The target is the RNA-binding protein KhpA from Bdellovibrio.

Target sequence: MESGGFVDDRMRLAQLLKNIVQEMTSCPGEVEVTFQSGEKTTVYHITVPEGFRGKLIGAQGRNITALRGIIGAMAGNHGFRAVIELVA

Starting minibinder: MSEELEKYLSSLDEEEREEMLESLEIMRRGLRVAFRYLRREEGIKLTIEEVAKVFSRMLGLDPAQAKALTSFLREEVEEEEEEEEEEEEEQ

Structure prediction before any mutation:
């Protein structure tokens, strides 16, 4: 496994994020996660099917805020910063 | 759920408590998935303490309540591992 070292961690986090969001929303459709990597910061864009944004965000943004904290901790453990953006 | 966490939740009005419980349950489900992945992936790590810190901030918990939450989350992760292993063996 010589390819993708640092990139593999960011890609693996994107896949994990997708699965977490699918479970959080109980979404029947497909969740999409894309990302853009800088030197230290990777921005993840989450797309969920129509009608599921509220469950992901939670009252007063509690759910998405907690998700940001958890994903940020994971990224930090691997030497990069993760930013989560929810796409309409 | 510990007595300190139940006490905190009981201090909220009914609507606030329902919203907090729903958010906690939704996040618990997501975390079960996250820890399942981490056991199978060697490259990404997350500790129970890091998760407990995030949830404690979300819920506005004091240190004693946060410690109780840490213990609760650790038990949940251990329970998930045992259930998963049993299911795989039965196949």
């Amino acid at each position: 496994m010589e390819s993708g070292g640092f990139v593999d961690d960011r890609m693996r986090l994107a896949q994990l994020l997708k699965n977490i969001v699918q479970e959080m929303t109980s979404c029947p459709g497909e969740v999409e996660v894309t990302f853009q990597s800088g030197e230290k910061t990777t921005v993840y864009h989450i797309t969920v099917p129509e009608g599921f944004r509220g469950k992901l965000i939670g009252a007063q943004g509690r759910n998405i805020t907690a998700l940001r904290g958890i994903i940020g901790a994971m990224a930090g453990n691997h030497g990069f910063r993760a930013v989560i953006e929810l796409v309409a | 759920m510990s007595e300190e966490l139940e006490k905190y939740l009981s201090s909220l009005d009914e609507e606030e408590r329902e919203e907090m419980l729903e958010s906690l349950e939704i996040m618990r489900r997501g975390l079960r998935v996250a820890f399942r992945y981490l056991r199978r992936e060697e490259g990404i790590k997350l500790t129970i303490e890091e998760v407990a810190k995030v949830f404690s901030r979300m819920l506005g918990l004091d240190p004693a309540q946060a410690k109780a939450l840490t213990s609760f989350l650790r038990e949940e992760v251990e329970e998930e591992e045992e259930e998963e292993e049993e299911e795989e063996e039965e196949q």

Every structure and effect on binding described here is a computed prediction, not a measurement.

## Round 1: Two tryptophans

What happens when I26W + L46W puts tryptophans in the binder's second helix and the loop after it?

Result: The variant ranks lower, and the starting design remains the running best. Neither can be placed reliably on the target, so there are no contacts to explain the difference.

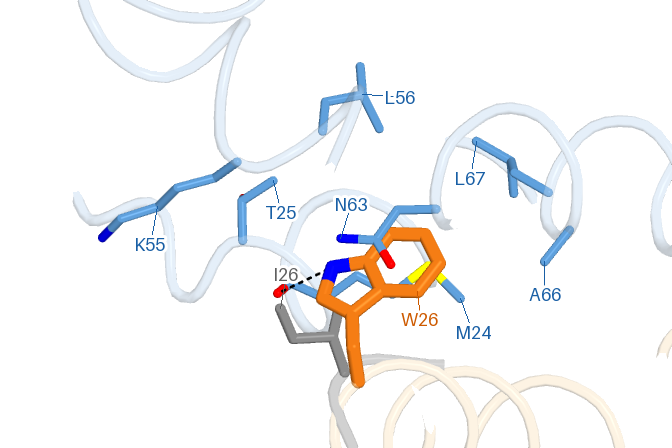
I26W near target Met24, Lys55 and Asn63, with the old side chain gray, the new one orange and target residues blue. Only one of the repeated predictions is pictured each time, with dashes for its possible hydrogen bonds; the description keeps to bonds found in a majority of the models.

## Round 2: A ring at position 27

Does M27F, trading a flexible side chain in helix 2 for an aromatic one, help?

Result: The ranking hardly moves, and Met27 stays. The variant does adopt a defined pose, with Phe27 against target Met24, Asn63, Ala66, Leu67 and Ile70, but this packing brings no clear predicted gain.

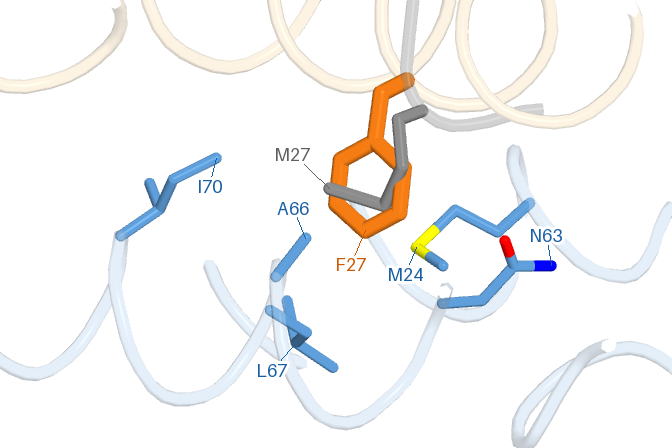
M27F with target Met24, Asn63, Ala66, Leu67 and Ile70.

## Round 3: A hydroxyl at position 33

How does V33T, similar in shape but more polar, fare in helix 2?

Result: It is computed to be unfavorable and is dropped. Neither version has a dependable pose, so a preference for a nonpolar side chain here is only a guess.

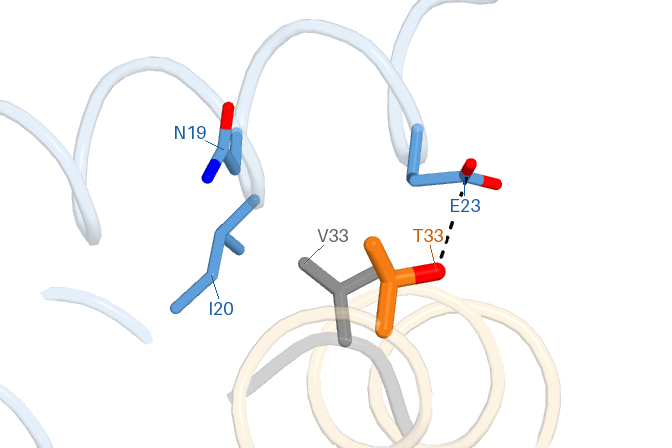
V33T beside target Asn19, Ile20 and Glu23.

## Round 4: A ring in the loop

What does I44F do in the loop between binder helices 2 and 3?

Result: The design ranks higher and becomes the running best. Where the earlier placement was uncertain, Phe44 now nestles against target Asp9, Arg12, Leu13 and His78. Its broad ring may anchor the loop by spanning residues from both ends of the target's sequence.

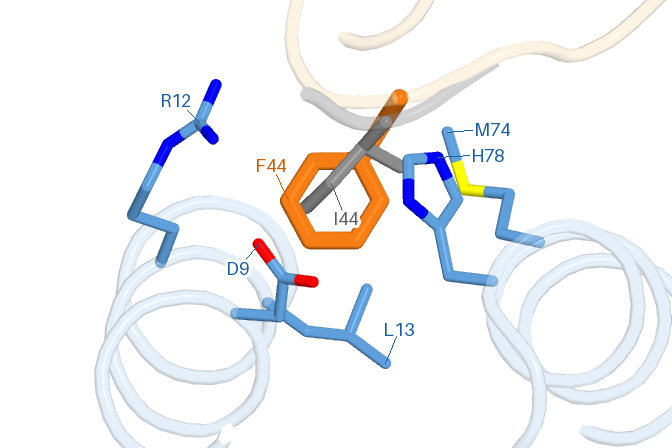
I44F among target Asp9, Arg12, Leu13, Met74 and His78.

## Round 5: Histidine at position 26

Is the polar ring of I26H a good exchange in helix 2?

Result: The variant is a poorer predicted binder, so Ile26 stays. Isoleucine rests on target Met24, whereas with histidine the pose becomes uncertain. A branched hydrocarbon probably suits that methionine better.

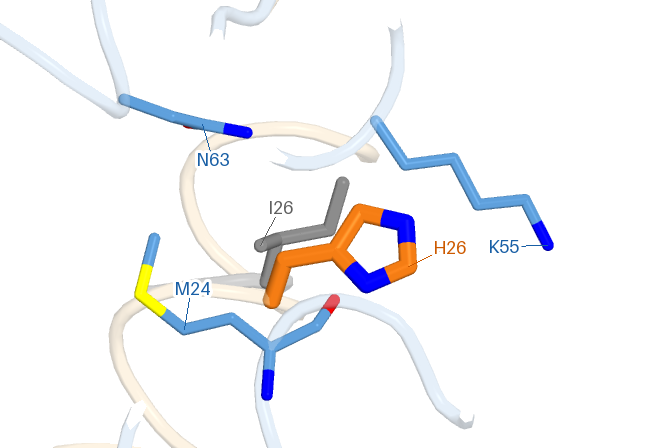
I26H near target Met24, Lys55 and Asn63.

## Round 6: One more carbon

Does the small enlargement V54I matter in helix 3?

Result: The modelled interaction is about the same, and Val54 is retained. Both side chains lie against target Ala66, Gly69 and Ile70, so the extra carbon reaches no new partner.

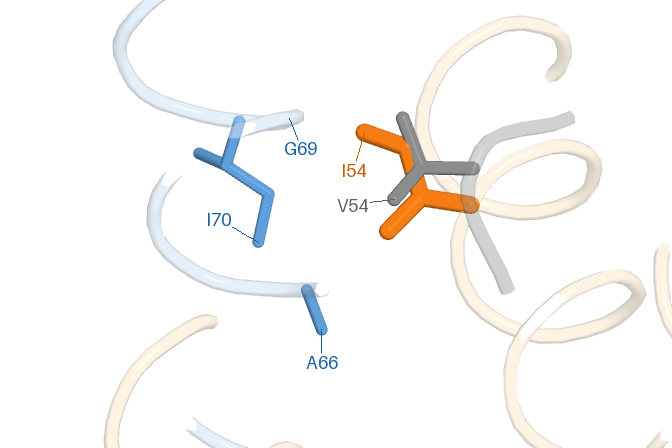
V54I with target Ala66, Gly69 and Ile70.

## Round 7: Adding and trimming

What comes of G43E + M58A, which adds an acid to the loop and shortens a side chain in helix 3?

Result: The modelled interaction gets stronger, and both replacements join the running best. Gly43 offered only a backbone hydrogen bond to target His78. Glu43 keeps it, packs against His78 and Arg12, and forms a salt bridge with that arginine. Ala58 touches target Thr65 and Ala66, where Met58 touched Arg62 and Ala66.

Nearby contacts adjust too: binder Leu46 reaches target Ala73 and binder Val51 reaches Ile70, while binder Glu50 loses its hydrogen bond to Asn77. The new charge pair is a plausible contributor, but neither replacement is tested alone.

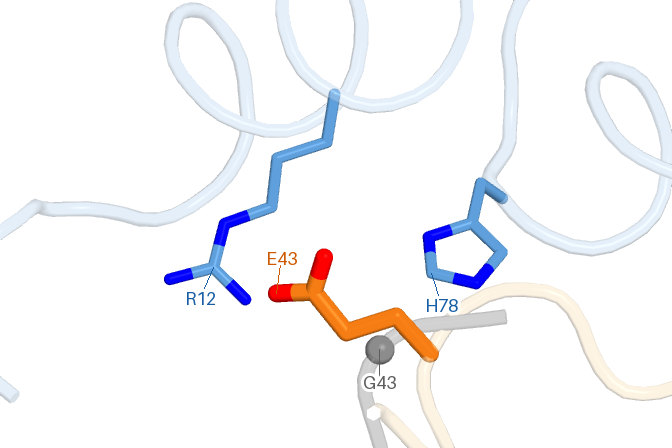
G43E with target Arg12 and His78.

## Round 8: An amide in the loop

How does the binder respond to L46Q, a polar replacement in the loop?

Result: It ranks lower, and Leu46 stays. Leucine covers target Ile70, Ala73 and Met74, while glutamine only grazes Asn77. The pose shifts, and binder Glu41 loses its salt bridge to target Arg12. An amide seems poorly matched to the nonpolar patch that leucine occupies.

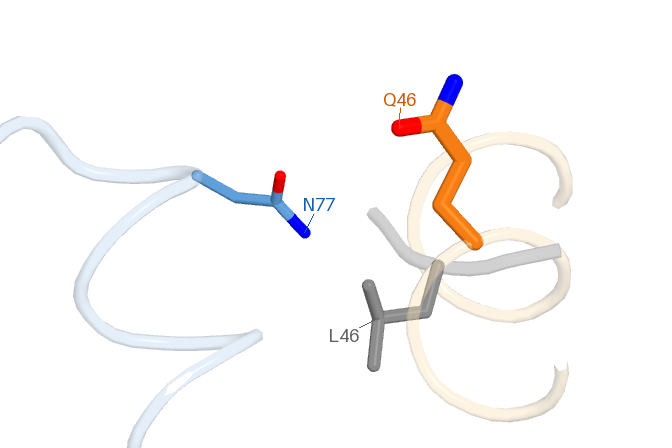
L46Q near target Asn77, with the old binder laid onto the new pose.

## Round 9: A methyl at position 30

Alanine generally suits helices better than glycine, so what does G30A do in helix 2?

Result: Predicted binding is essentially unchanged, and Gly30 remains. Glycine brushes target Ile20 and Glu23, while alanine leans on Met24, apparently too small a difference to matter.

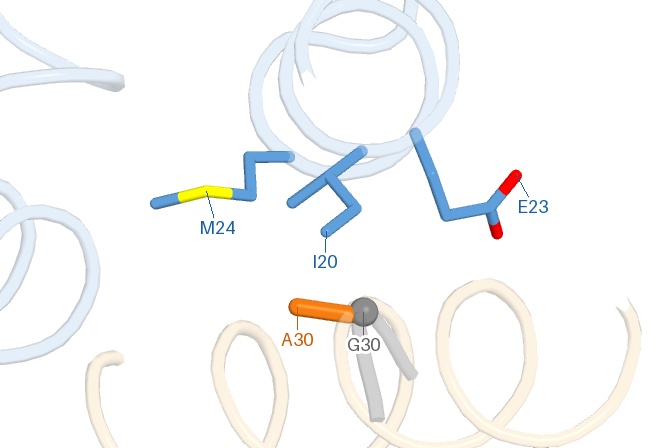
G30A beside target Ile20, Glu23 and Met24.

## Round 10: Changes in two helices

What follows when S23N + A58I enlarges side chains in helices 2 and 3?

Result: The pair is computed to be unfavorable and is set aside. Ser23 hydrogen-bonds to target Asn63, but Asn23 merely touches it. Ile58 keeps alanine's contacts with target Thr65 and Ala66 and adds packing and a backbone hydrogen bond to Arg62. Elsewhere, binder Glu41 loses its salt bridge to target Arg12. The lost polar contacts may outweigh the additions, though the two replacements cannot be judged separately.

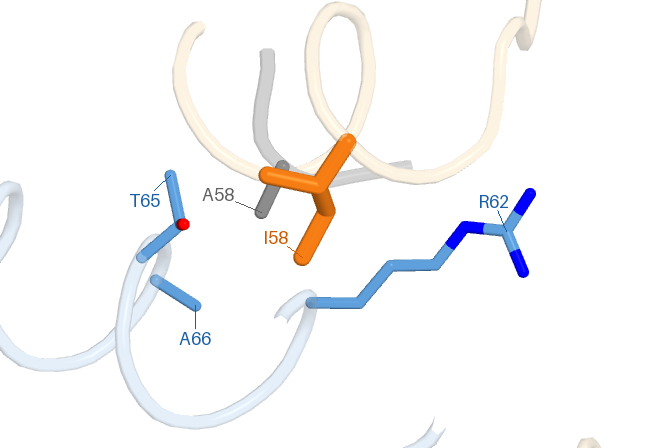
A58I with target Arg62, Thr65 and Ala66.

## Round 11: An acid at position 23

What about S23D on its own in helix 2?

Result: This is a better predicted binder and the new running best. Like serine, Asp23 hydrogen-bonds to target Asn63. It adds a salt bridge to Arg62, a hydrogen bond to the backbone of Ala59, and packing against Gly58, Arg62 and Asn63. Binder Arg29 also gains a hydrogen bond to the backbone of target Met24. A short carboxylate appears well suited to a site that offers both hydrogen-bond donors and a positive charge.

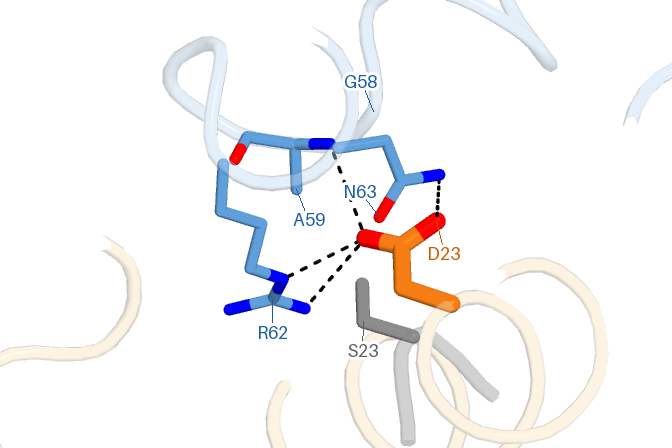
S23D among target Gly58, Ala59, Arg62 and Asn63.

## Round 12: Proline at position 19

How does E19P, which constrains the backbone early in helix 2, compare?

Result: The modelled interaction gets weaker, so Glu19 stays. Both residues make a backbone hydrogen bond to target Arg62. Binder Phe55 gains contact with target Ile70, and binder Met27 loses Asn63. These changes do not clearly explain the outcome, although proline may disturb the helix.

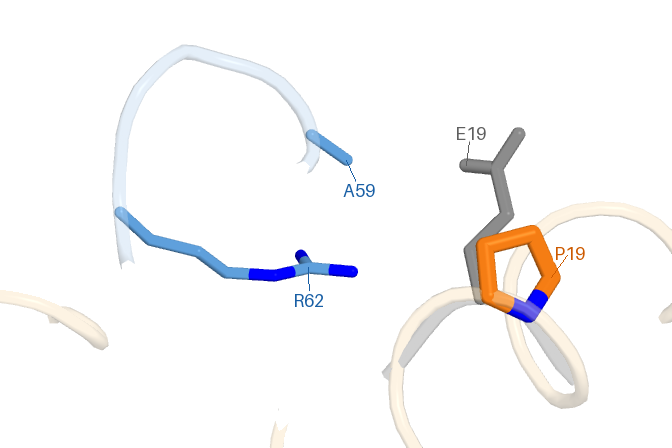
E19P near target Ala59 and Arg62.

## Round 13: Rearranging charges

What happens when A34R + E43I adds a positive charge to helix 2 and removes a negative one from the loop?

Result: The variant ranks far lower and is discarded. It has no reliable pose. In the running best, Ala34 sits just within reach of target Leu16, Ile20 and Met74, and Glu43 pairs with target Arg12. Crowding that nonpolar surface with arginine, removing the salt bridge, or both could be responsible.

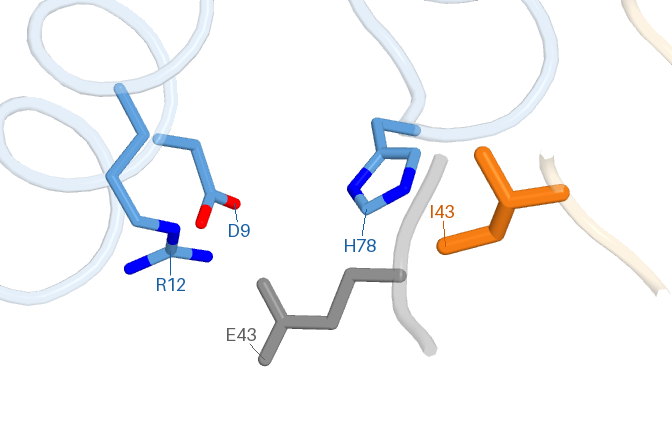
E43I near target Asp9, Arg12 and His78, with the variant laid onto the earlier design's pose.

## Round 14: Methionine at position 26

Does I26M, still nonpolar but unbranched, suit helix 2?

Result: It makes a much poorer predicted binder, and Ile26 is kept. Isoleucine contacts target Met24 and Lys55, while methionine retains only Lys55. Binder Arg29 also loses its hydrogen bond to the Met24 backbone. Together with the histidine result, this suggests that isoleucine's shape matters as well as its nonpolar character.

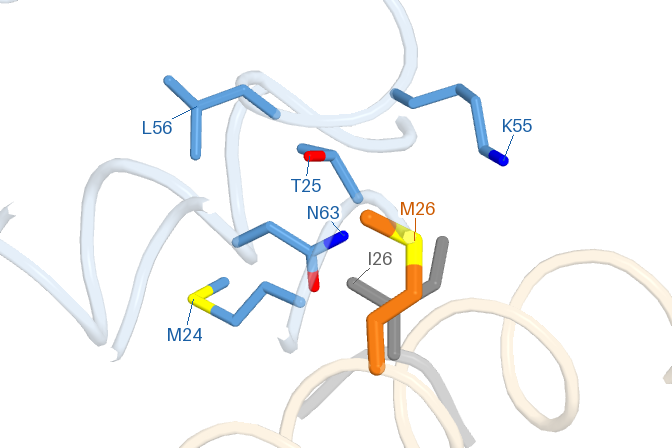
I26M with target Met24, Lys55 and neighboring residues.

## Round 15: Moving an arginine

What is the effect of M27R + R29N, which relocates an arginine within helix 2?

Result: The pair is computed to be strongly unfavorable and is not kept. Met27 had packed against target Asn63, and Arg29 had hydrogen-bonded to the backbone of target Glu23 and Met24. Now the binder's placement is uncertain. Asparagine may be too short for those bonds, and Arg27 may be repelled by target Arg62, but neither effect is isolated.

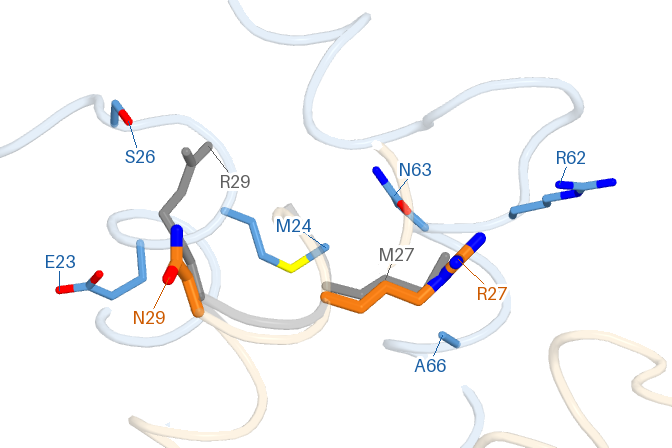
M27R + R29N near target Glu23, Met24, Arg62 and Asn63.

## Round 16: Two glutamates

How does E19D + E41K fare, shortening one acid in helix 2 and reversing the charge of another?

Result: The design ranks higher, and both replacements enter the running best. Asp19 preserves the backbone hydrogen bond to target Arg62. Lys41 gives up glutamate's salt bridge to target Arg12 and finds no lasting partner on the target. Binder Asp23 and Leu46 also lose contact with target Gly58 and Ala73, respectively. The contacts do not explain this gain.

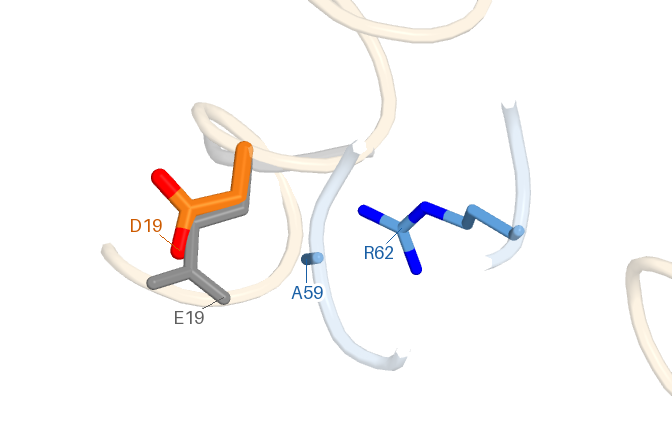
E19D beside target Ala59 and Arg62.

## Round 17: Similar chemistry, larger size

What does D23E + L46F do, with a longer acid in helix 2 and a larger nonpolar residue in the loop?

Result: The modelled interaction gets much weaker, and the running best stands. Asp23 had engaged target Ala59, Arg62 and Asn63, and Leu46 had rested on target Ile70 and Met74. The variant settles into no dependable pose, suggesting that at least one site is sensitive to size or shape.

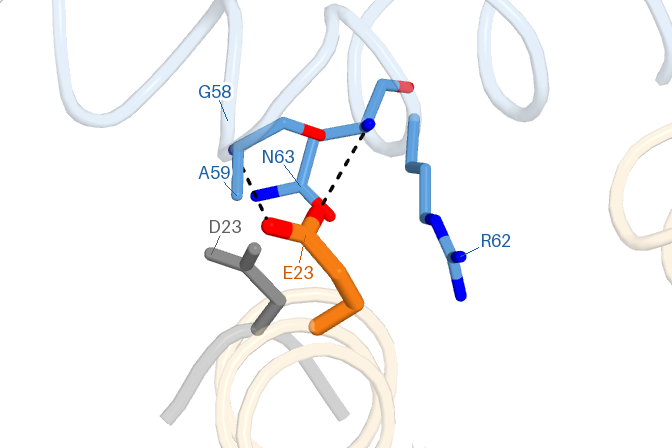
D23E near target Gly58, Ala59, Arg62 and Asn63.

## Round 18: Valine and arginine

Does M20V + K45R, altering helix 2 and the loop, change the ranking?

Result: The variant ranks lower, so neither replacement is carried forward. Met20 lies against target Arg62, which the shorter valine scarcely reaches. Arg45 keeps lysine's backbone hydrogen bond to target Asn77 and adds further bonding and packing there. However, binder Asp19 loses its hydrogen bond to target Arg62, and binder Met27 its packing there. Loosening around that arginine may outweigh the additions.

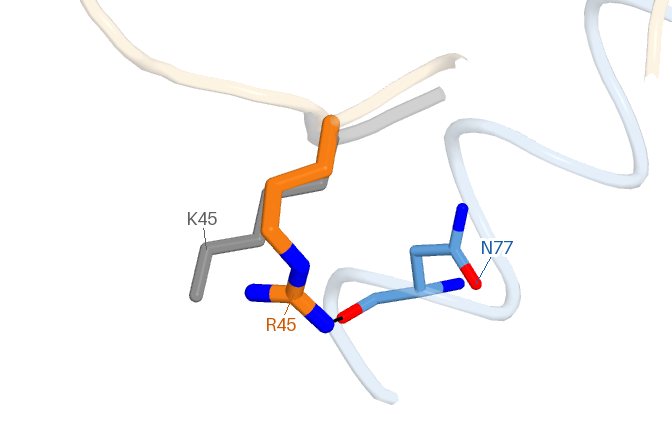
K45R with target Asn77.

## What the predictions favor

The overall best design comes from round 16 and carries E19D + S23D + E41K + G43E + I44F + M58A. It ranks far higher than the start, and its interface is predicted with confidence.

Final sequence: MSEELEKYLSSLDEEEREDMLEDLEIMRRGLRVAFRYLRRKEEFKLTIEEVAKVFSRALGLDPAQAKALTSFLREEVEEEEEEEEEEEEEQ

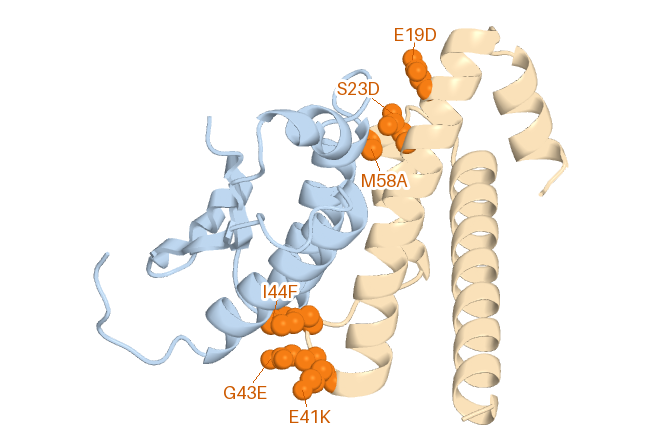
The final complex, with the target pale blue, the binder pale orange and side chains that differ from the start as orange spheres.

The predictions favor two features that each help as a single replacement. One is an aromatic ring at binder position 44, which ends up among target Asp9, Arg12, Leu13, Met74, His78 and Phe80. The other is a short acid at position 23, facing target Arg62, Asn63 and the Ala59 backbone. Binder Asp19, Met20, Met27 and Leu59 also gather around Arg62, while binder Glu43 pairs with target Arg12. Glu43, Ala58, Asp19 and Lys41 arrive in pairs, so their individual value is unresolved.

Between these sites, the modelled interface favors nonpolar side chains of fitting shape: binder Ile26 on target Met24, binder Val33 on Ile20 and its neighbors, and binder Leu46 on Ile70 and Met74. Binder Tyr37 and Leu38 meet target Leu16 and Met74, and helix 3 lays Val51, Val54, Phe55 and Ala58 along the target helix bearing Ala66 and Ile70. Hydrogen bonds link binder Arg29 to the target backbone at Glu23 and Met24, and binder Lys45 and Glu50 to target Asn77.

The predictions argue against histidine or methionine at binder position 26, threonine at 33, glutamine at 46 and proline at 19. They also disfavor enlarging 23 and 46 together, and the paired replacements that put arginine at 27 or 34 while removing Arg29 or Glu43. Modest extra bulk at 27, 30 or 54 is tolerated but brings no predicted benefit.